# Side-chain replacements in a minibinder against dihydroneopterin aldolase

The target was dihydroneopterin aldolase, a folate biosynthesis enzyme, from Hyphomicrobiaceae. Its site consisted largely of arginine-rich loops, with hydrophobic residues contributed by helix and strand segments.

Target sequence: MATTYSLQNILAHDASDARQRPYDRVLVRDLVLPAHIGIWSEEKGIEQRVRFTVELSVLPGAHRPGDLSSVVSYDFIIDGIREAVAAGHVLLTETLAERVAEHCLSHRRAMEVRVVVEKLDRVPGASLGCEIIRFRPHQP

Starting binder, 84 residues: MSDGFKPRTFIVRSKKHPNEYLLVEIMHPEPDEPYVVLITEVSADGKDRKILSVWEADTLEQALRVLEKAAEAYEADEVVEVKN

Structure prediction before any mutation:
């Protein structure tokens, strides 16, 4: 009985000043950019369309899209994607995904990020890539 | 060089939960905002994580009480602060 008790319910009962909060995600979906990517020699020196989707879970109080002051902005995510693409030719979609995740998790309010990176031009009718889920580091 | 953001991180272990532990992080993202306590369940090998809950507290003392209550509910045998 007690071992299945939710931590959320216990803490809410104990103190009026400690409050459980839902957390939200900052979302960039389906951003398509030209990128230099791939392991094959015929992919070197050409750009392919790559689609990025990022869901960044943030600490409470950061979700105010109309407030430009101290919140986590989707522009922060977009800048990270552009920087990852601009850093040169990458071999794997996982490499771009890891760079984007690292950038997003560098924000002090970031908790968790989901990054999807998809090549759109490699196979007609298909999107090929990876999805990663990464968490804030807890040790330097 | 993370100014204004100095988390305190605790590992909470229990013999009742031999295949996982709690990671409890106490943060103060902005000086004019509440403290935040992030409670995550981590597998013993560190490969799987699950956010269990997020809490706000007006003072550090209240945030530490969240840690204490979480440890109590988890039936913890050990609470260790990880140095940053």
């Amino acid at each position: 009985m007690a071992t299945t008790y939710s931590l959320q319910n216990i803490l809410a009962h104990d103190a009026s000043d400690a409050r459980q909060r839902p957390y939200d995600r900052v979302l960039v979906r389906d951003l398509v950019l030209p990128a230099h990517i791939g392991i094959w020699s015929e992919e070197k020196g050409i750009e392919q369309r790559v689609r990025f989707t990022v869901e960044l879970s943030v600490l409470p109080g950061a979700h105010r899209p109309g407030d430009l002051s101290s919140v986590v902005s989707y522009d922060f995510i977009i800048d990270g994607i552009r920087e990852a693409v601009a850093a040169g030719h990458v071999l794997l979609t996982e490499t771009l995904a890891e760079r984007v995740a690292e950038h997003c998790l560098s924000h002090r309010r970031a908790m968790e990020v989901r990054v999807v990176v998809e090549k759109l031009d490699r196979v007609p009718g298909a999107s090929l890539g990876c999805e990663i889920i990464r968490f804030r580091p807890h040790q330097p | 060089m993370s100014d204004g953001f100095k988390p305190r991180t605790f590992i909470v272990r229990s013999k009742k939960h031999p295949n996982e532990y709690l990671l409890v992080e106490i943060m103060h993202p902005e000086p004019d905002e509440p403290y935040v306590v992030l409670i995550t369940e981590v597998s013993a090998d560190g490969k799987d994580r699950k956010i269990l809950s997020v809490w706000e507290a007006d003072t550090l003392e209240q945030a530490l009480r969240v840690l204490e209550k979480a440890a109590e509910a988890y039936e913890a045998d050990e609470v260790v602060e990880v140095k940053n």

Nothing was measured in the laboratory: all structures and outcomes were computed.

## 1. E56W

E56W was flagged as a predicted affinity gain over the starting design. In the binder's fourth strand, glutamate had formed salt bridges with target Arg19 and Arg21. Tryptophan kept the backbone hydrogen bond to Arg19 and lay against both arginines, Pro60 and Gly61, suggesting that broad packing outweighed charge pairing here. This variant became the current lead.

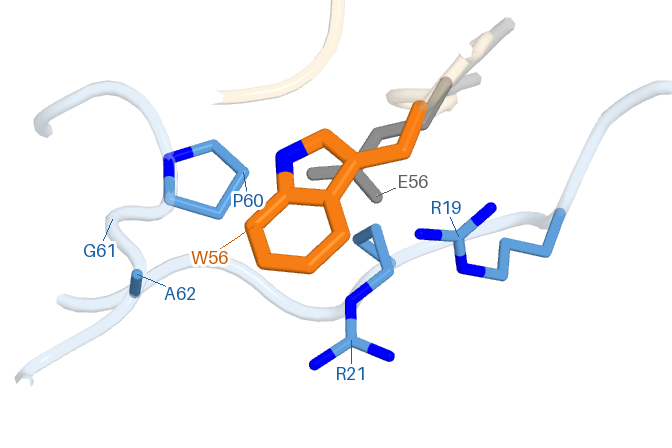
E56W, with the old side chain gray, the new one orange, and target Arg19, Arg21, Pro60, Gly61 and Ala62 blue. Only one of the repeated predictions is pictured each time, with dashes for its possible hydrogen bonds; the text follows the consensus of the predictions, so the two can differ.

## 2. P29W/W56N

The P29W/W56N variant was predicted to bind more loosely than the current lead. In a binder loop, Trp29 touched target Leu59, Arg108 and Arg109 but lacked proline's backbone hydrogen bond to Arg108. Binder Asn56 gave up packing with target Arg19, Pro60 and Gly61. Either replacement could have been responsible, and neither was kept.

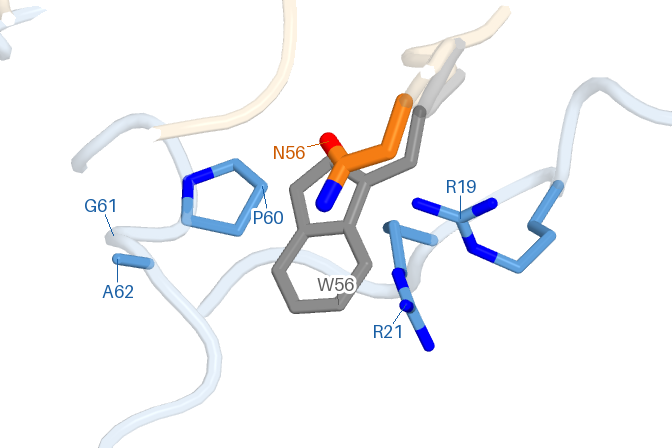
W56N beside target Arg19, Arg21 and Pro60.

## 3. E33D/R49Y

With E33D/R49Y, the modelled binder appeared to bind far less tightly. Its loop residue Glu33 had contacted target Gly61 and Ala62, while its fourth-strand Arg49 had rested on target Phe135. The variant could not be placed reliably, so no new contacts could explain the loss. It was discarded.

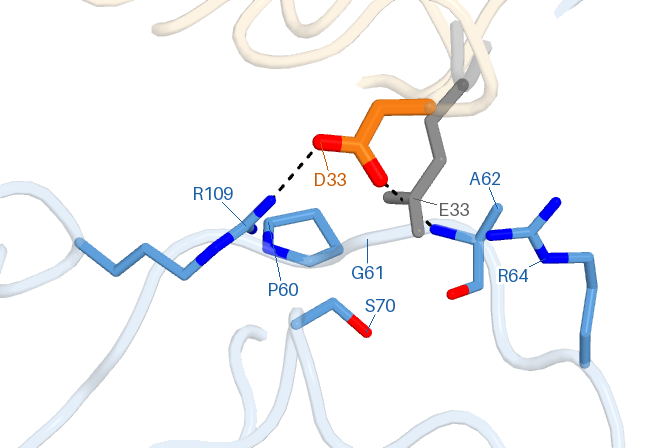
E33D near target Gly61, Ala62 and Arg109.

## 4. D32F/V36I

D32F/V36I was judged a gain for predicted binding. Binder loop residue Asp32 had paired with target Arg64 but sat near the similarly charged Asp67. Phenylalanine packed against both and Ala62, plausibly relieving repulsion. In the binder's third strand, Ile36 rested on target Leu59, which the shorter valine had only grazed. Their contributions were not separated, and both entered the current lead.

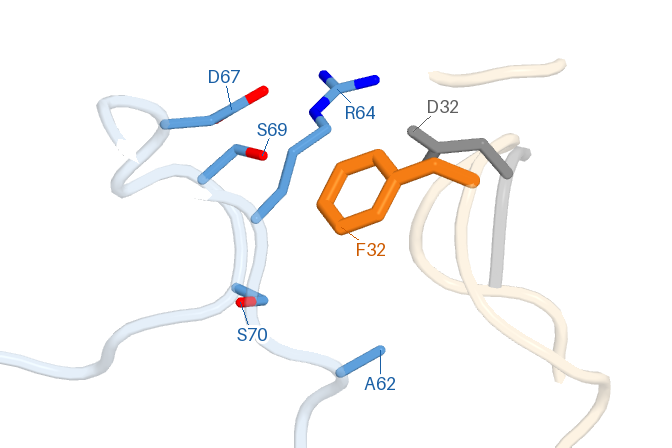
D32F beside target Ala62, Arg64 and Asp67.

## 5. E30L

All told, the E30L variant was expected to bind more weakly. Leucine in this binder loop touched target Ser69 and Ser70 but could not reproduce glutamate's salt bridge to Arg108. The missing charge probably mattered more than the added packing, and glutamate was retained.

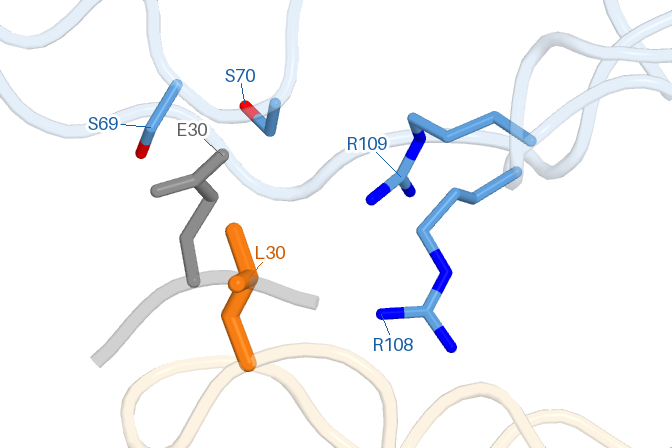
E30L near target Ser69, Ser70 and Arg108.

## 6. F32I/V54I

The F32I/V54I change seemed to hurt predicted binding severely. Binder Ile32 only brushed target Asp67, whereas phenylalanine had covered Ala62, Arg64 and Asp67. In the binder's fourth strand, Ile54 preserved valine's contacts and added target Met111. This pointed to the lost ring without isolating it, and the pair was dropped.

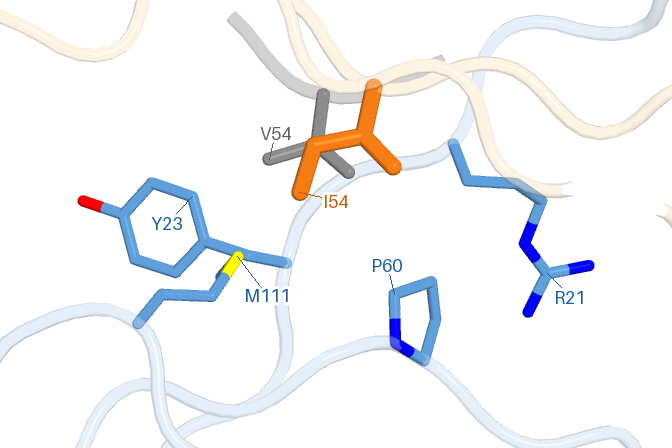
V54I among target Arg21, Tyr23, Pro60 and Met111.

## 7. D58E

D58E registered as a predicted affinity loss. Aspartate in this binder loop had formed a salt bridge with target Arg19, but glutamate found no stable partner. Since the charge was unchanged, the extra methylene presumably misplaced the carboxylate. Aspartate stayed.

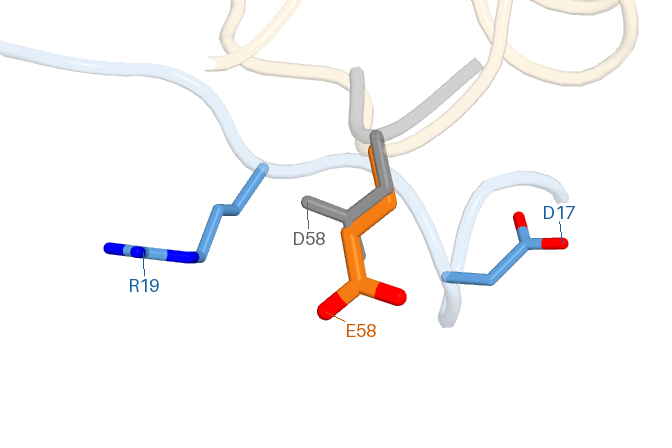
D58E near target Asp17 and Arg19.

## 8. T40Q/Q62I

For T40Q/Q62I, the prediction was tighter binding. In the binder's first helix, Ile62 kept glutamine's contact with target Asp17 and added Ala18, a suitable partner for a nonpolar side chain. In its third strand, Gln40 skimmed target Phe135, where threonine had made no lasting contact. Neither could be credited alone, and both joined the current lead.

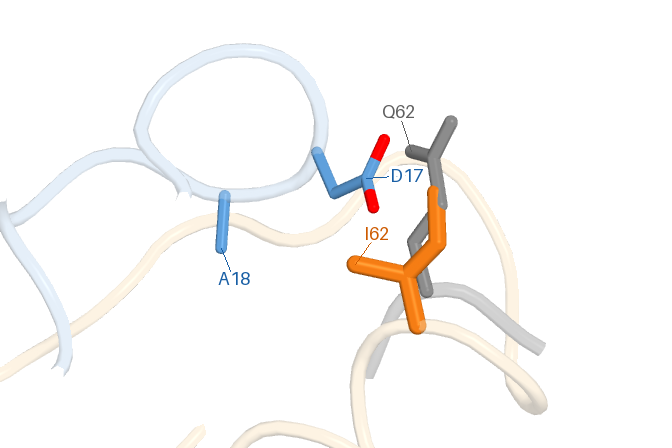
Q62I beside target Asp17 and Ala18.

## 9. E30D

With E30D, the modelled binder appeared to bind about as tightly. Aspartate kept the salt bridge to target Arg108 and added one to Arg109, while binder Glu33 lost its own to that residue. Alongside E30L, this suggested that charge mattered more than length here. The current lead was unchanged.

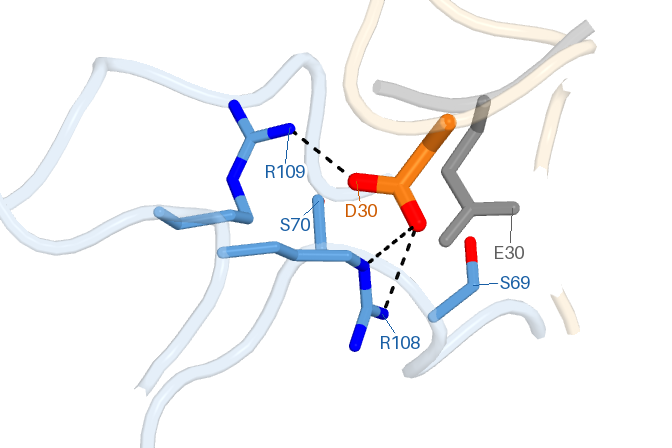
E30D near target Arg108 and Arg109.

## 10. F32D/W56Q

F32D/W56Q amounted to a large loss for predicted binding. Binder Asp32 lost phenylalanine's packing with target Ala62 and Arg64. Binder Gln56 hydrogen-bonded to target Arg21 and Gly61 but covered less of the site than tryptophan. The new polar contacts apparently could not compensate for the lost packing, and the variant was set aside.

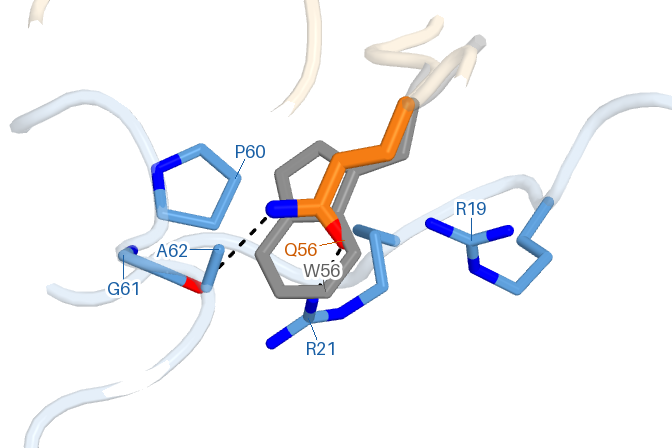
W56Q beside target Arg19, Arg21 and Gly61.

## 11. E33P

Overall, the E33P variant was computed to bind far more weakly. Binder Glu33 had made a hydrogen bond to the backbone of target Ala62 and a salt bridge to Arg109. Proline retained only the packing against Ala62, and its rigid ring may also have constrained the loop. It was not adopted.

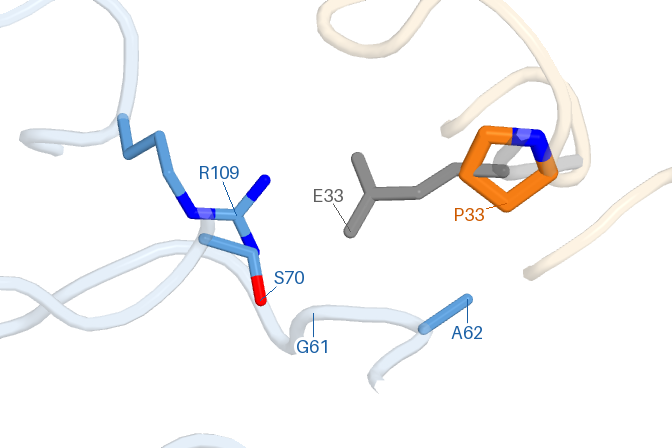
E33P near target Ala62 and Arg109.

## 12. E33V/I51L

The E33V/I51L change seemed to damage predicted binding greatly. Valine removed the carboxylate that had engaged target Ala62 and Arg109, while leucine reshaped a fourth-strand binder side chain that had packed against target Tyr23 and Met111. No reliable binding arrangement emerged, leaving the cause unresolved, although the result matched the earlier losses of binder Glu33. Both replacements were dropped.

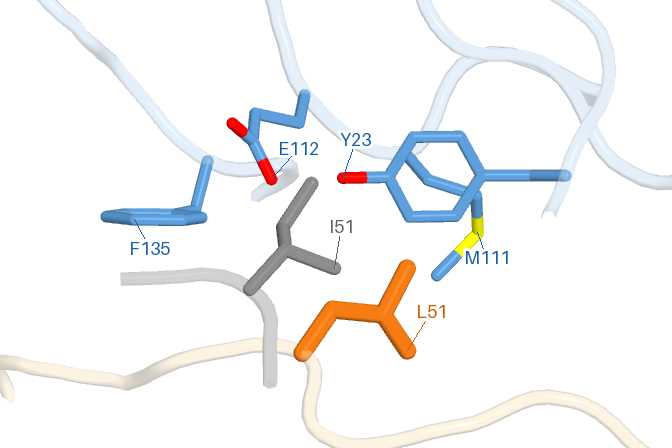
I51L near target Tyr23, Met111 and Phe135.

## 13. T9R

T9R was marked as a predicted affinity gain. In the binder's first strand, threonine had scarcely reached target His138. Arginine packed against target Pro137, despite approaching the positive Arg136. Binder Gln40 and Arg49 also gained hydrogen bonds to the target backbone at Arg136 and Pro137, respectively. A closer fit along this loop may have outweighed the repulsion, and the variant became the current lead.

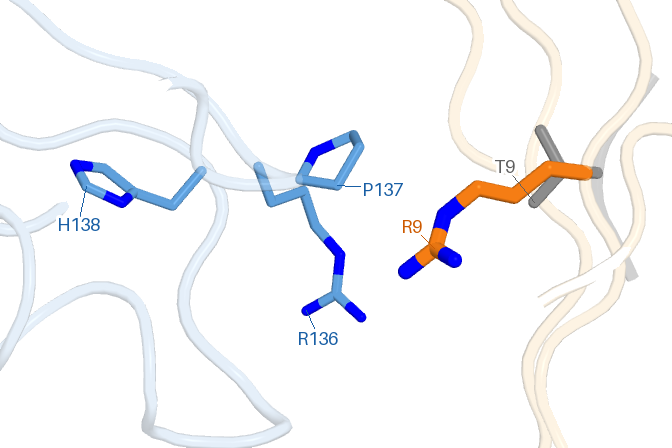
T9R beside target Arg136, Pro137 and His138.

## 14. E25D/L38D

For E25D/L38D, looser binding was predicted. Shortening Glu25 in the binder's second strand removed its salt bridge to target Arg136. In its third strand, Asp38 exchanged leucine's packing against target Met111 and Arg136 for a hydrogen bond and packing with Tyr23. Either the shorter reach or a charge beside nonpolar surface could explain the loss. Neither replacement was kept.

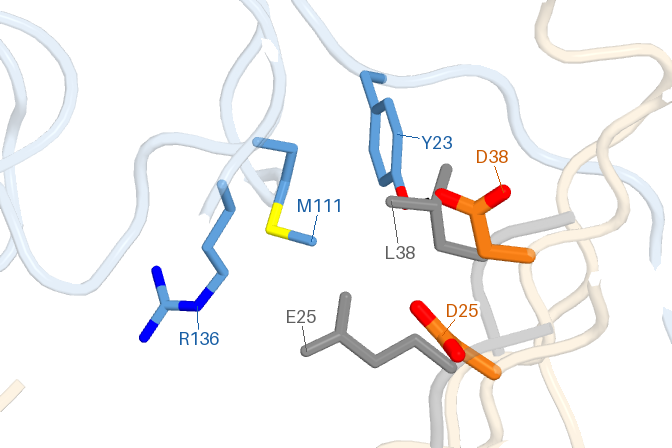
L38D and E25D near target Tyr23, Met111 and Arg136.

## 15. W56Q

With W56Q alone, the modelled binder appeared to bind much less tightly. Glutamine preserved the backbone hydrogen bond to target Arg19 and hydrogen-bonded to Arg21, but lost packing against Arg19, Pro60, Gly61 and Ala62. This isolated replacement supported the inference that tryptophan's broad ring bridged two target loops. Tryptophan remained.

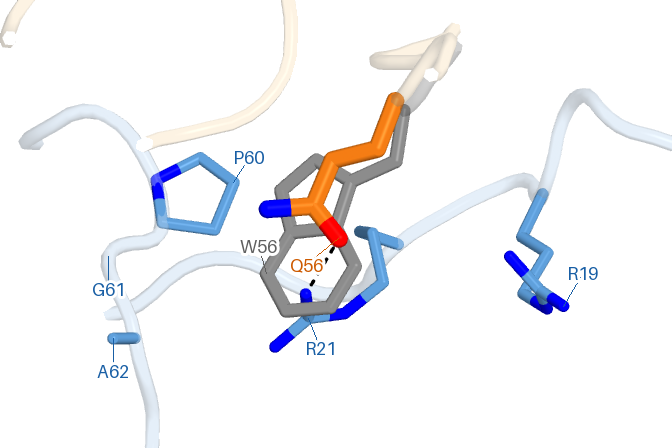
W56Q among target Arg19, Arg21, Pro60, Gly61 and Ala62.

## 16. R49Q

R49Q was essentially a non-event for predicted binding. Glutamine still rested on target Phe135 but lacked arginine's hydrogen bonds to Arg136, Pro137 and Gln139. Those bonds apparently added little, perhaps because water competes for such polar groups. The current lead stood.

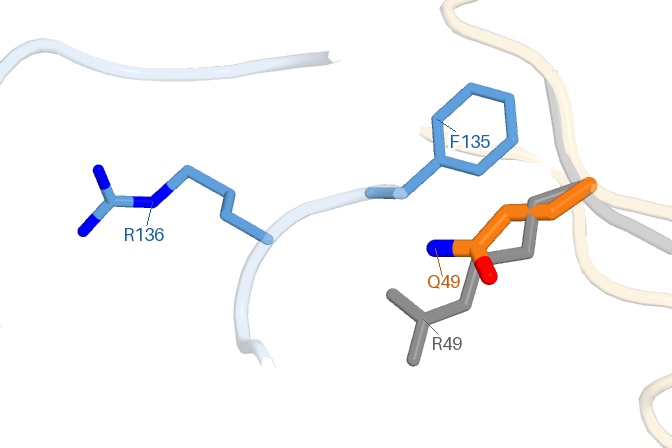
R49Q near target Phe135 and Arg136, with the old binder superimposed on the new pose.

## The final design and what the target favors

The best design was variant 13, carrying T9R/D32F/V36I/T40Q/E56W/Q62I. It was predicted to bind far better than the starting design, with a confidently modelled interface.

Final sequence: MSDGFKPRRFIVRSKKHPNEYLLVEIMHPEPFEPYIVLIQEVSADGKDRKILSVWWADTLEIALRVLEKAAEAYEADEVVEVKN

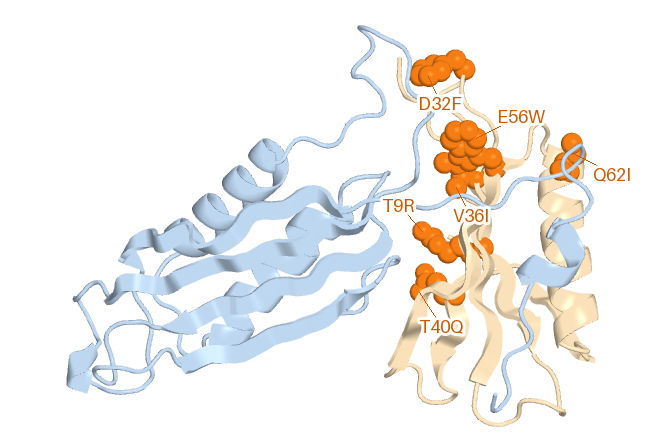
The final complex, with the target pale blue, the binder pale orange, and side chains that differ from the start as orange spheres.

The predictions favored a binder whose fourth strand paired with the target backbone at Arg19 and Arg21, presenting a large aromatic side chain at binder position 56. They also favored acidic binder residues facing target arginines: either acid at position 30 for Arg108, glutamate at 33 for Arg109, and aspartate at 58 for Arg19. Arginine at binder position 9 was favored beside target Pro137, while position 49 tolerated glutamine. Support for binder Phe32, Ile36, Gln40 and Ile62, and for retaining Glu25 and Leu38, came only from paired replacements.

The predictions argued against smaller polar residues at binder position 56, leucine in place of the acid at 30, a longer acid at 58, and every tested variant that replaced Glu33 or Phe32. On the whole, they favored aromatic packing across the target's loops, flanked by carboxylates of suitable reach.